The nanobody covered the β-sheet face and adjoining loops of an RRM domain from Saccharomyces cerevisiae Multiple RNA-binding domain-containing protein 1, a surface where exposed hydrophobic side chains lie among lysines and arginines. All structures and effects on binding described here came from computation, not from experiment.

Target sequence: SRIIVKGLPVYLTDDNLREHFTKRLRQKHSHQAVNGSGPDLITDVKILRDRNGESRRFGFIGYRNEEDAFDAVEYFNGSFINTSKIEVSMAKS

Starting nanobody: QVQLQESGGGLVQAGGSLRLSCAASGRSFSIIFMGWYRQAPGKERELVATIMSPDDIDYADSVRGRFTIARDNAKNTVYLQMNSLNPEDTAVYYCNALVLDLVEKVYTFYWGQGTQVTVSS

Co-folded model of the target and the binder:
């Protein structure tokens, strides 16, 4: 399952984006954590860039399970990364 | 709706080359990016390469330097040139695209049916 994220800070990297969303998963699963399983819940992350390498402030995040994707949309939509307000939604598939 | 059609897979000996193609068809859509994933037996599907523009291309470390992705926007087609193939590249290769429906303004991921690549030693 994948989510779409809009409004990302122009300087944000794929690793920054992955870590931001991974922190929520750690919080969500901290009481039920299994060693070695937490970071694998995000399958892929991509920030889209134009032909000059500049961020389009748009990206997607793949989740191993749909429940975590839904949680991310609910938790992050309308929140901020630094001073940038982001919009988060489910992608159709 | 958008349909993705892969072609170009097959059997090849180690050290050989194959070129995969994936054509997108449909109405009232804009392709945001295209890419290739693969899945070997007993393994999870993994990213191989993605392209949005000539300057926004990503490769998995395992294929960097051997595979080249290219996109022909006029034909809504993505290509994967696979050189120096080894048996570990054996997998079903899936075309993937992120598409914006221009009428409904909805982002959708589409997948092809997959094309088998088998590399013999």
């Amino acid at each position: 399952s994948r989510i779409i994220v809009k409004g990302l800070p122009v300087y944000l990297t794929d690793d920054n984006l992955r870590e931001h969303f991974t922190k929520r998963l750690r919080q969500k699963h901290s009481h039920q954590a299994v060693n070695g399983s937490g970071p694998d819940l995000i399958t892929d992350v991509k920030i889209l860039r134009d032909r000059n390498g500049e961020s389009r402030r748009f990206g997607f995040i793949g989740y191993r399970n749909e429940e975590d994707a839904f949680d991310a949309v609910e938790y992050f939509n309308g929140s901020f990364i630094n001073t940038s307000k982001i919009e988060v939604s489910m992608a159709k598939s | 709706q958008v349909q993705l059609q892969e072609s170009g897979g097959g059997l090849v000996q180690a050290g050989g080359s194959l070129r995969l193609s994936c054509a997108a068809s449909g109405r009232s859509f804009s392709i945001i990016f295209m890419g290739w994933y693969r899945q070997a037996p007993g393994k999870e599907r993994e990213l191989v390469a993605t392209i949005m523009s000539p300057d926004d291309i990503d490769y998995a470390d395992s294929v960097r330097g051997r595979f080249t992705i290219a996109r022909d926007n006029a034909k809504n087609t993505v290509y994967l040139q696979m050189n120096s193939l080894n048996p570990e590249d054996t997998a079903v290769y899936y075309c993937n695209a992120l598409v914006l429906d221009l009428v409904e303004k909805v982002y959708t991921f589409y997948w092809g049916q997959g094309t088998q690549v088998t590399v013999s030693s």

Residues are numbered sequentially along each chain, not by an antibody scheme. Each design was compared with its parent sequence, the best one up to that point.

The first design, M52Y in CDR2, strengthened the modelled interaction. Methionine had rested against the target's loop residues L48, R49 and R56, whereas tyrosine lay against K46 and F60 on the sheet. An aromatic ring plausibly suited both the phenylalanine and the lysine's aliphatic stem. The nanobody's framework lost polar links to target D44 and R64, while its D58 was no longer near the like-charged target D14. M52Y was carried forward.

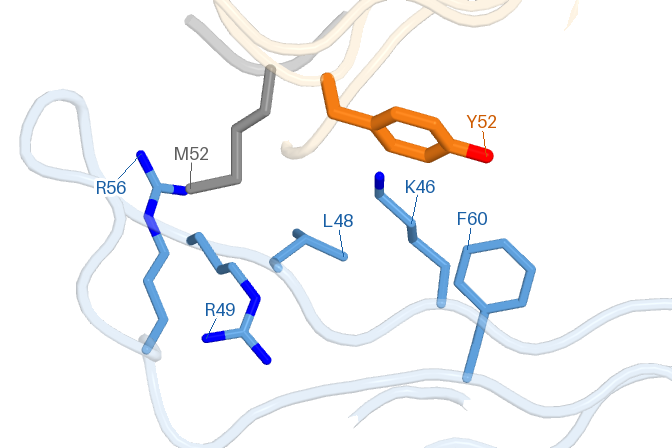
M52Y, with the old side chain in gray, the new one in orange, and target K46, L48, R49, R56 and F60 in blue. Throughout, dashed lines are the polar contacts of just the one model drawn; the text follows the consensus of the predictions, so the two can differ.

L98I in CDR3 made the modelled interaction much weaker and was dropped. Leucine had sat against target I4 and F58, but with isoleucine no reliable binding arrangement emerged. Since the two are isomers, shape probably mattered here beyond hydrophobicity.

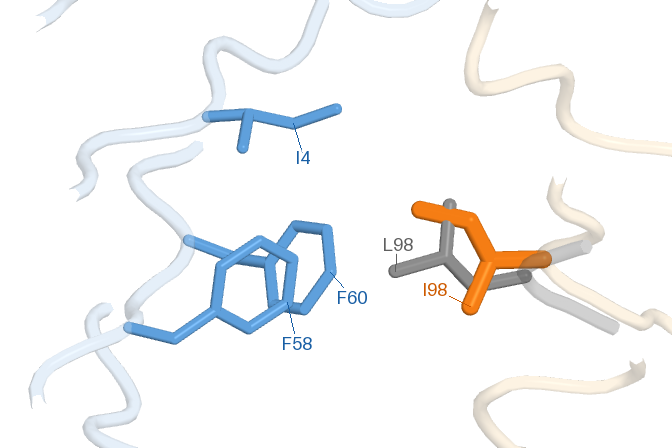
L98I beside target I4, F58 and F60.

With I32L in CDR1 and D58E in CDR2, the modelled interaction grew stronger. Isoleucine had only grazed target L48 and F58, and leucine settled against both. Neither acid at nanobody position 58 held a lasting contact. Better hydrophobic fit was the likelier explanation, though the substitutions were not tested separately. Both entered the parent sequence.

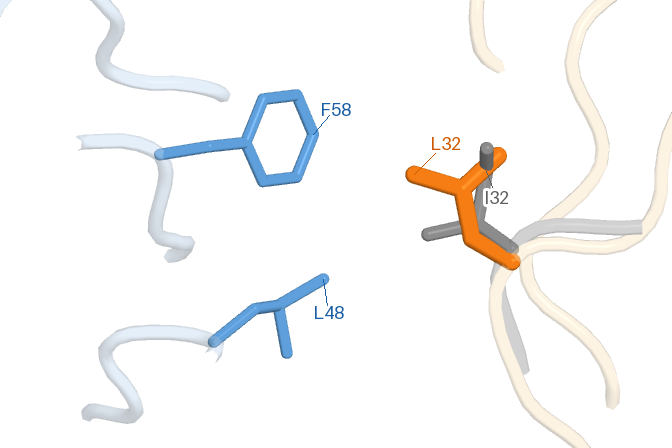
I32L beside target L48 and F58.

Pairing L98F with F109W in CDR3 weakened the modelled interaction greatly. F98 still met target I4 and F58. W109 kept its contacts with target R2 and F60 and the backbone hydrogen bond to K92, but lost A91, while nanobody Y107 gained contact with target K6. These modest changes did not explain so large a loss, although the bigger rings may have fitted poorly. Neither was kept.

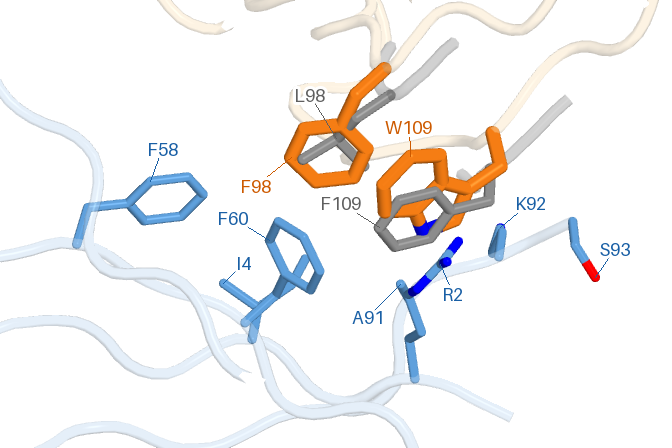
L98F and F109W among target R2, I4, F58, F60, A91 and K92.

D56Y in CDR2 gave a weaker modelled interaction, so aspartate stayed. Its salt bridge to target K46 was exchanged for tyrosine packing against target R49. Nanobody E58 took over the pairing with that lysine, apparently without making up the difference.

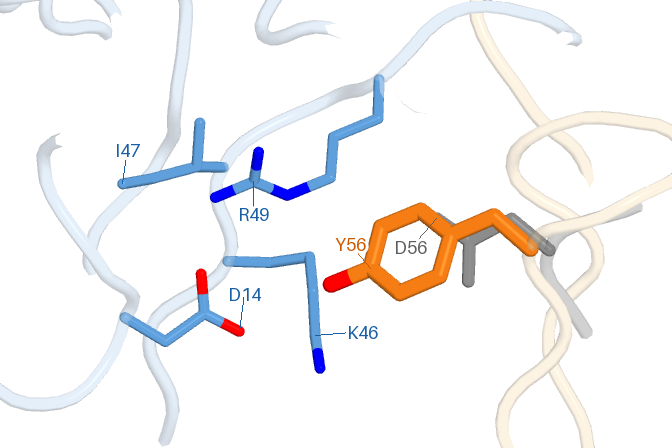
D56Y near target D14, K46, I47 and R49.

The next design combined S53R and D55S in CDR2, and the modelled interaction became far weaker. Where serine had brushed target R49, arginine hydrogen-bonded to its backbone and lay along D50 and R51. Position 55 lost its light touch on target R51. Despite further new contacts, nanobody L32, F33 and Y52 parted from target F58, L48 and K46, respectively, suggesting that loop contacts had come at the expense of more valuable packing. The parent sequence stood.

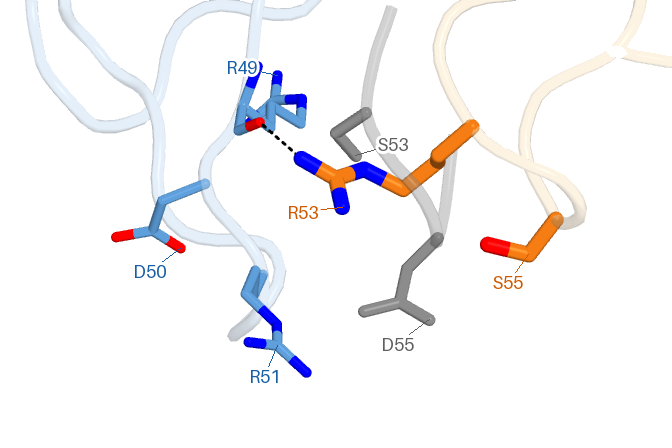
S53R and D55S beside target R49, D50 and R51.

T108D with F109Y, both in CDR3, also left the modelled interaction much weaker and was discarded. In the parent sequence, T108 leaned on target K92, while F109 contacted target R2, F60 and A91 and shared a backbone hydrogen bond with K92. The variant could not be placed with confidence. Added polarity in this packed region may have been costly, but neither substitution could be singled out.

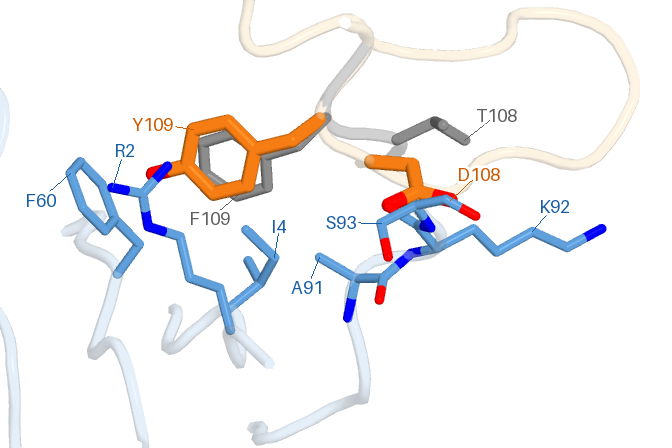
T108D and F109Y laid onto the earlier design's pose, with target R2, F60, A91 and K92.

A large weakening of the modelled interaction followed L98P and Y107P in CDR3. Both original side chains had covered target I4 and F58, and the Y107 backbone had hydrogen-bonded to target K92. The variant had no dependable pose and was set aside. Proline lacks an amide hydrogen and restricts the backbone, so it could have disrupted the loop's shape as well as its packing.

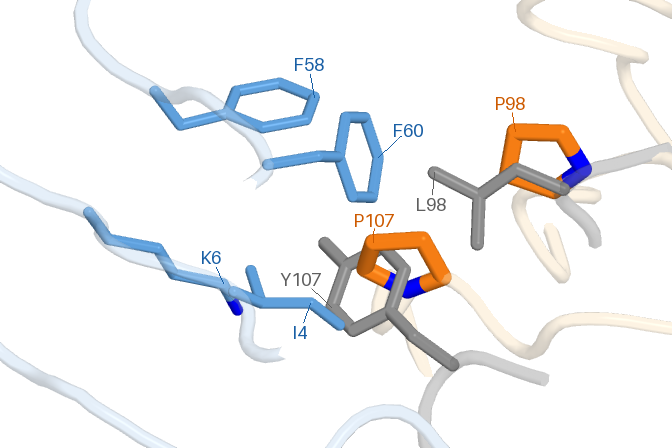
L98P and Y107P with target I4, K6, F58 and F60.

S53P in CDR2 weakened the modelled interaction and was not retained. Like serine, proline only skimmed target R49, with an added light touch on R56. Nanobody P54 gained contact with target R51, but Y52 came away from target F60, which may have been the greater cost.

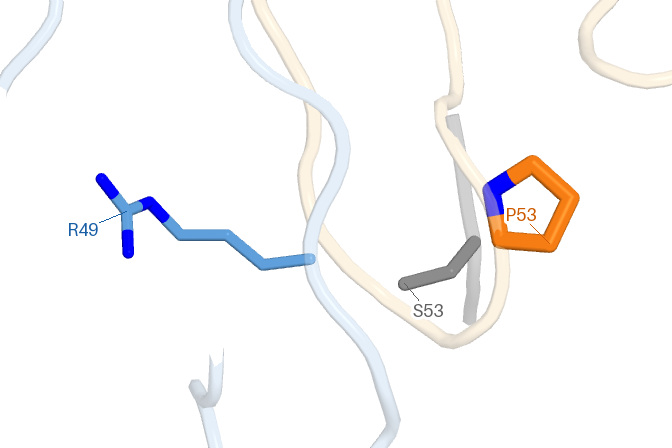
S53P next to target R49.

When F33P in CDR1 was combined with D56F in CDR2, the modelled interaction was far weaker. The pair removed both the ring lying against target L48 and F60 and the acid paired with target K46. No trustworthy pose remained to show which loss mattered more, and the parent sequence was unchanged.

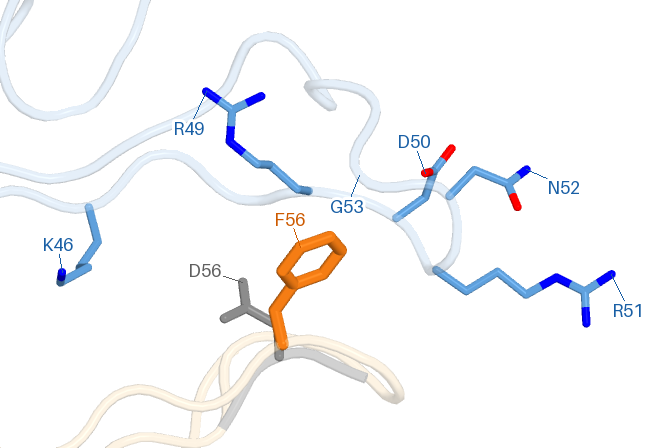
D56F near target K46, R49, D50 and R51.

D55T in CDR2 and E104T in CDR3 together made the modelled interaction stronger. Aspartate had scarcely reached target R51, whereas threonine hydrogen-bonded to its backbone, and neighbouring nanobody P54 packed against the same residue. Position 104 had no persistent contact before or after. A closer fit to the target loop was a reasonable explanation, though the gain belonged to the pair. Both were carried forward.

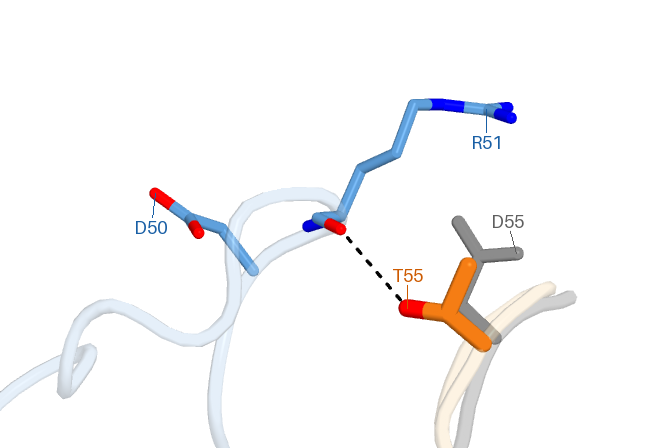
D55T beside target D50 and R51.

The CDR1 substitutions L32V and F33Y sharply weakened the modelled interaction and were rejected. Between them, leucine and phenylalanine had covered target L48, F58 and F60, and the variant's placement was uncertain. Valine's shorter reach, tyrosine's hydroxyl, or both may have spoiled the fit to this hydrophobic patch.

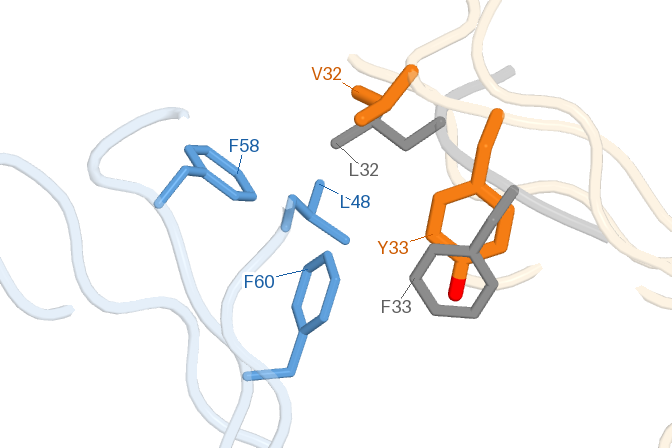
L32V and F33Y with target L48, F58 and F60.

Y52M and T104E, which restored starting residues in CDR2 and CDR3, produced a much weaker modelled interaction. Methionine touched target K46 and L48 but missed F60, which tyrosine had reached. Nanobody L32, F33 and P54 also lost packing against target F58, L48 and R51, respectively. Position 104 again made no stable contact. Together with the first design, this pointed to the value of the tyrosine ring, and neither reversion was kept.

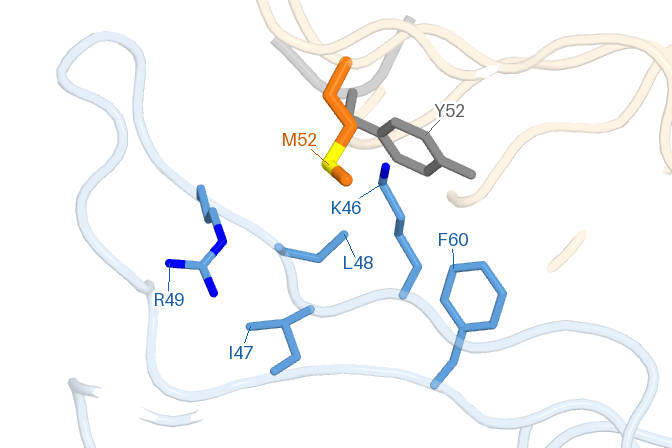
Y52M among target K46, I47, L48, R49 and F60.

The modelled interaction weakened greatly with F33H in CDR1 and N96R in CDR3, and the pair was dropped. Histidine put a smaller, more polar ring where phenylalanine had met target L48 and F60. Arginine replaced an asparagine that had no consistent contact in the parent sequence, adding bulk and positive charge opposite a basic surface. Either could have hurt, but there was no credible pose to judge from.

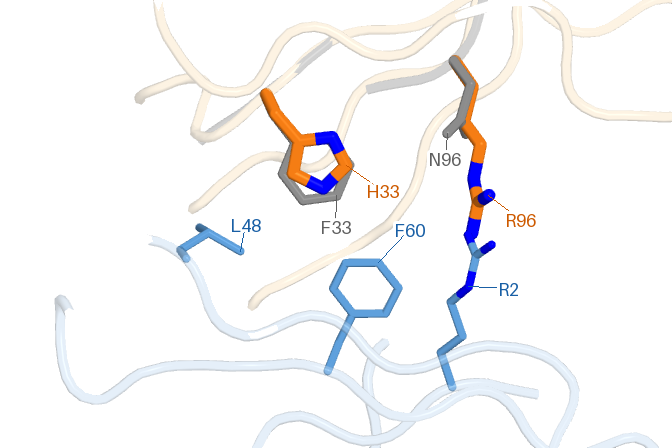
F33H and N96R laid onto the earlier design's pose, with target R2, L48 and F60.

Y52Q in CDR2 plus T108W in CDR3 made the modelled interaction weaker. Glutamine kept target K46, added L48 and hydrogen-bonded to the backbone of I47 and R49, but gave up F60. Tryptophan extended the contact at position 108 from target K92 to include S93. The nanobody also shifted, taking its L32 off target L48 and F58 and its F33 off L48. The new contacts seemed not to repay that lost packing, and the parent sequence was retained.

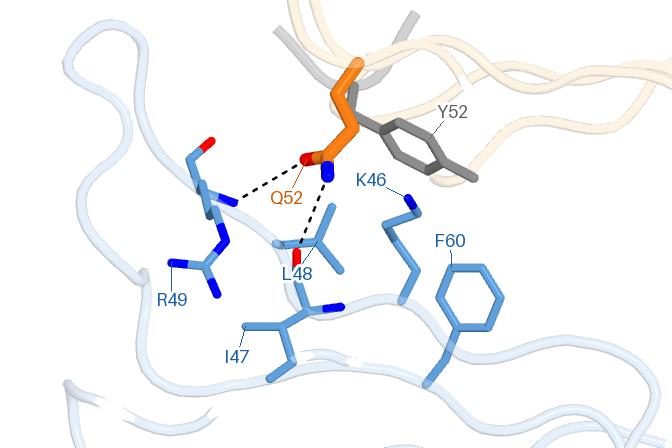
Y52Q among target K46, I47, L48, R49 and F60.

Combining F33Y in CDR1 with T108S in CDR3 led to a far weaker modelled interaction, and neither was adopted. Firm packing gave way to glancing contact at both sites: Y33 with target L48 and F60, and S108 with target K92. Every design that replaced F33 had fared much worse, suggesting a preference for phenylalanine, although each also carried another substitution.

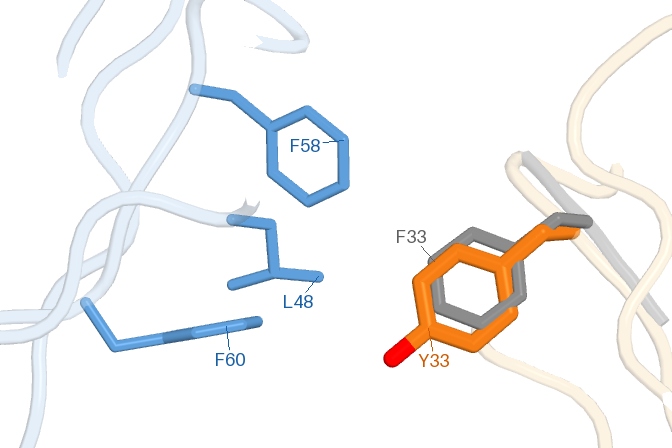
F33Y with target L48, F58 and F60, the old binder laid onto the new pose.

The best design overall carried I32L, M52Y, D55T, D58E and E104T. Its modelled interaction was much stronger than that of the starting nanobody, and its interface was predicted with confidence.

Final nanobody: QVQLQESGGGLVQAGGSLRLSCAASGRSFSILFMGWYRQAPGKERELVATIYSPTDIEYADSVRGRFTIARDNAKNTVYLQMNSLNPEDTAVYYCNALVLDLVTKVYTFYWGQGTQVTVSS

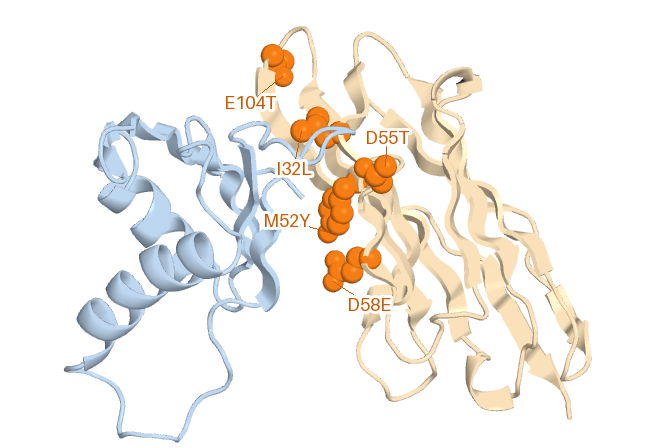
The final complex, with the target in pale blue, the nanobody in pale orange and the side chains that differ from the start as orange spheres.

The predictions favored a binder that covered target I4, L48, F58 and F60 with closely fitted hydrophobic and aromatic side chains: leucine at nanobody positions 32 and 98, phenylalanine at 33 and 109, and tyrosine at 52 and 107. Around that core, they favored an acid at 56 for target K46 and, less certainly, threonine at 55 for the backbone of target R51. The best design also kept the hydrogen bond from Y37 to target R2 and the backbone pairing of Y107 and F109 with target K92. The changes to avoid were altered branching or extra bulk at 98, added polarity in the core, new prolines in the contacting loops, and peripheral contacts gained at the cost of central packing, with the caution that much of this evidence came from paired substitutions.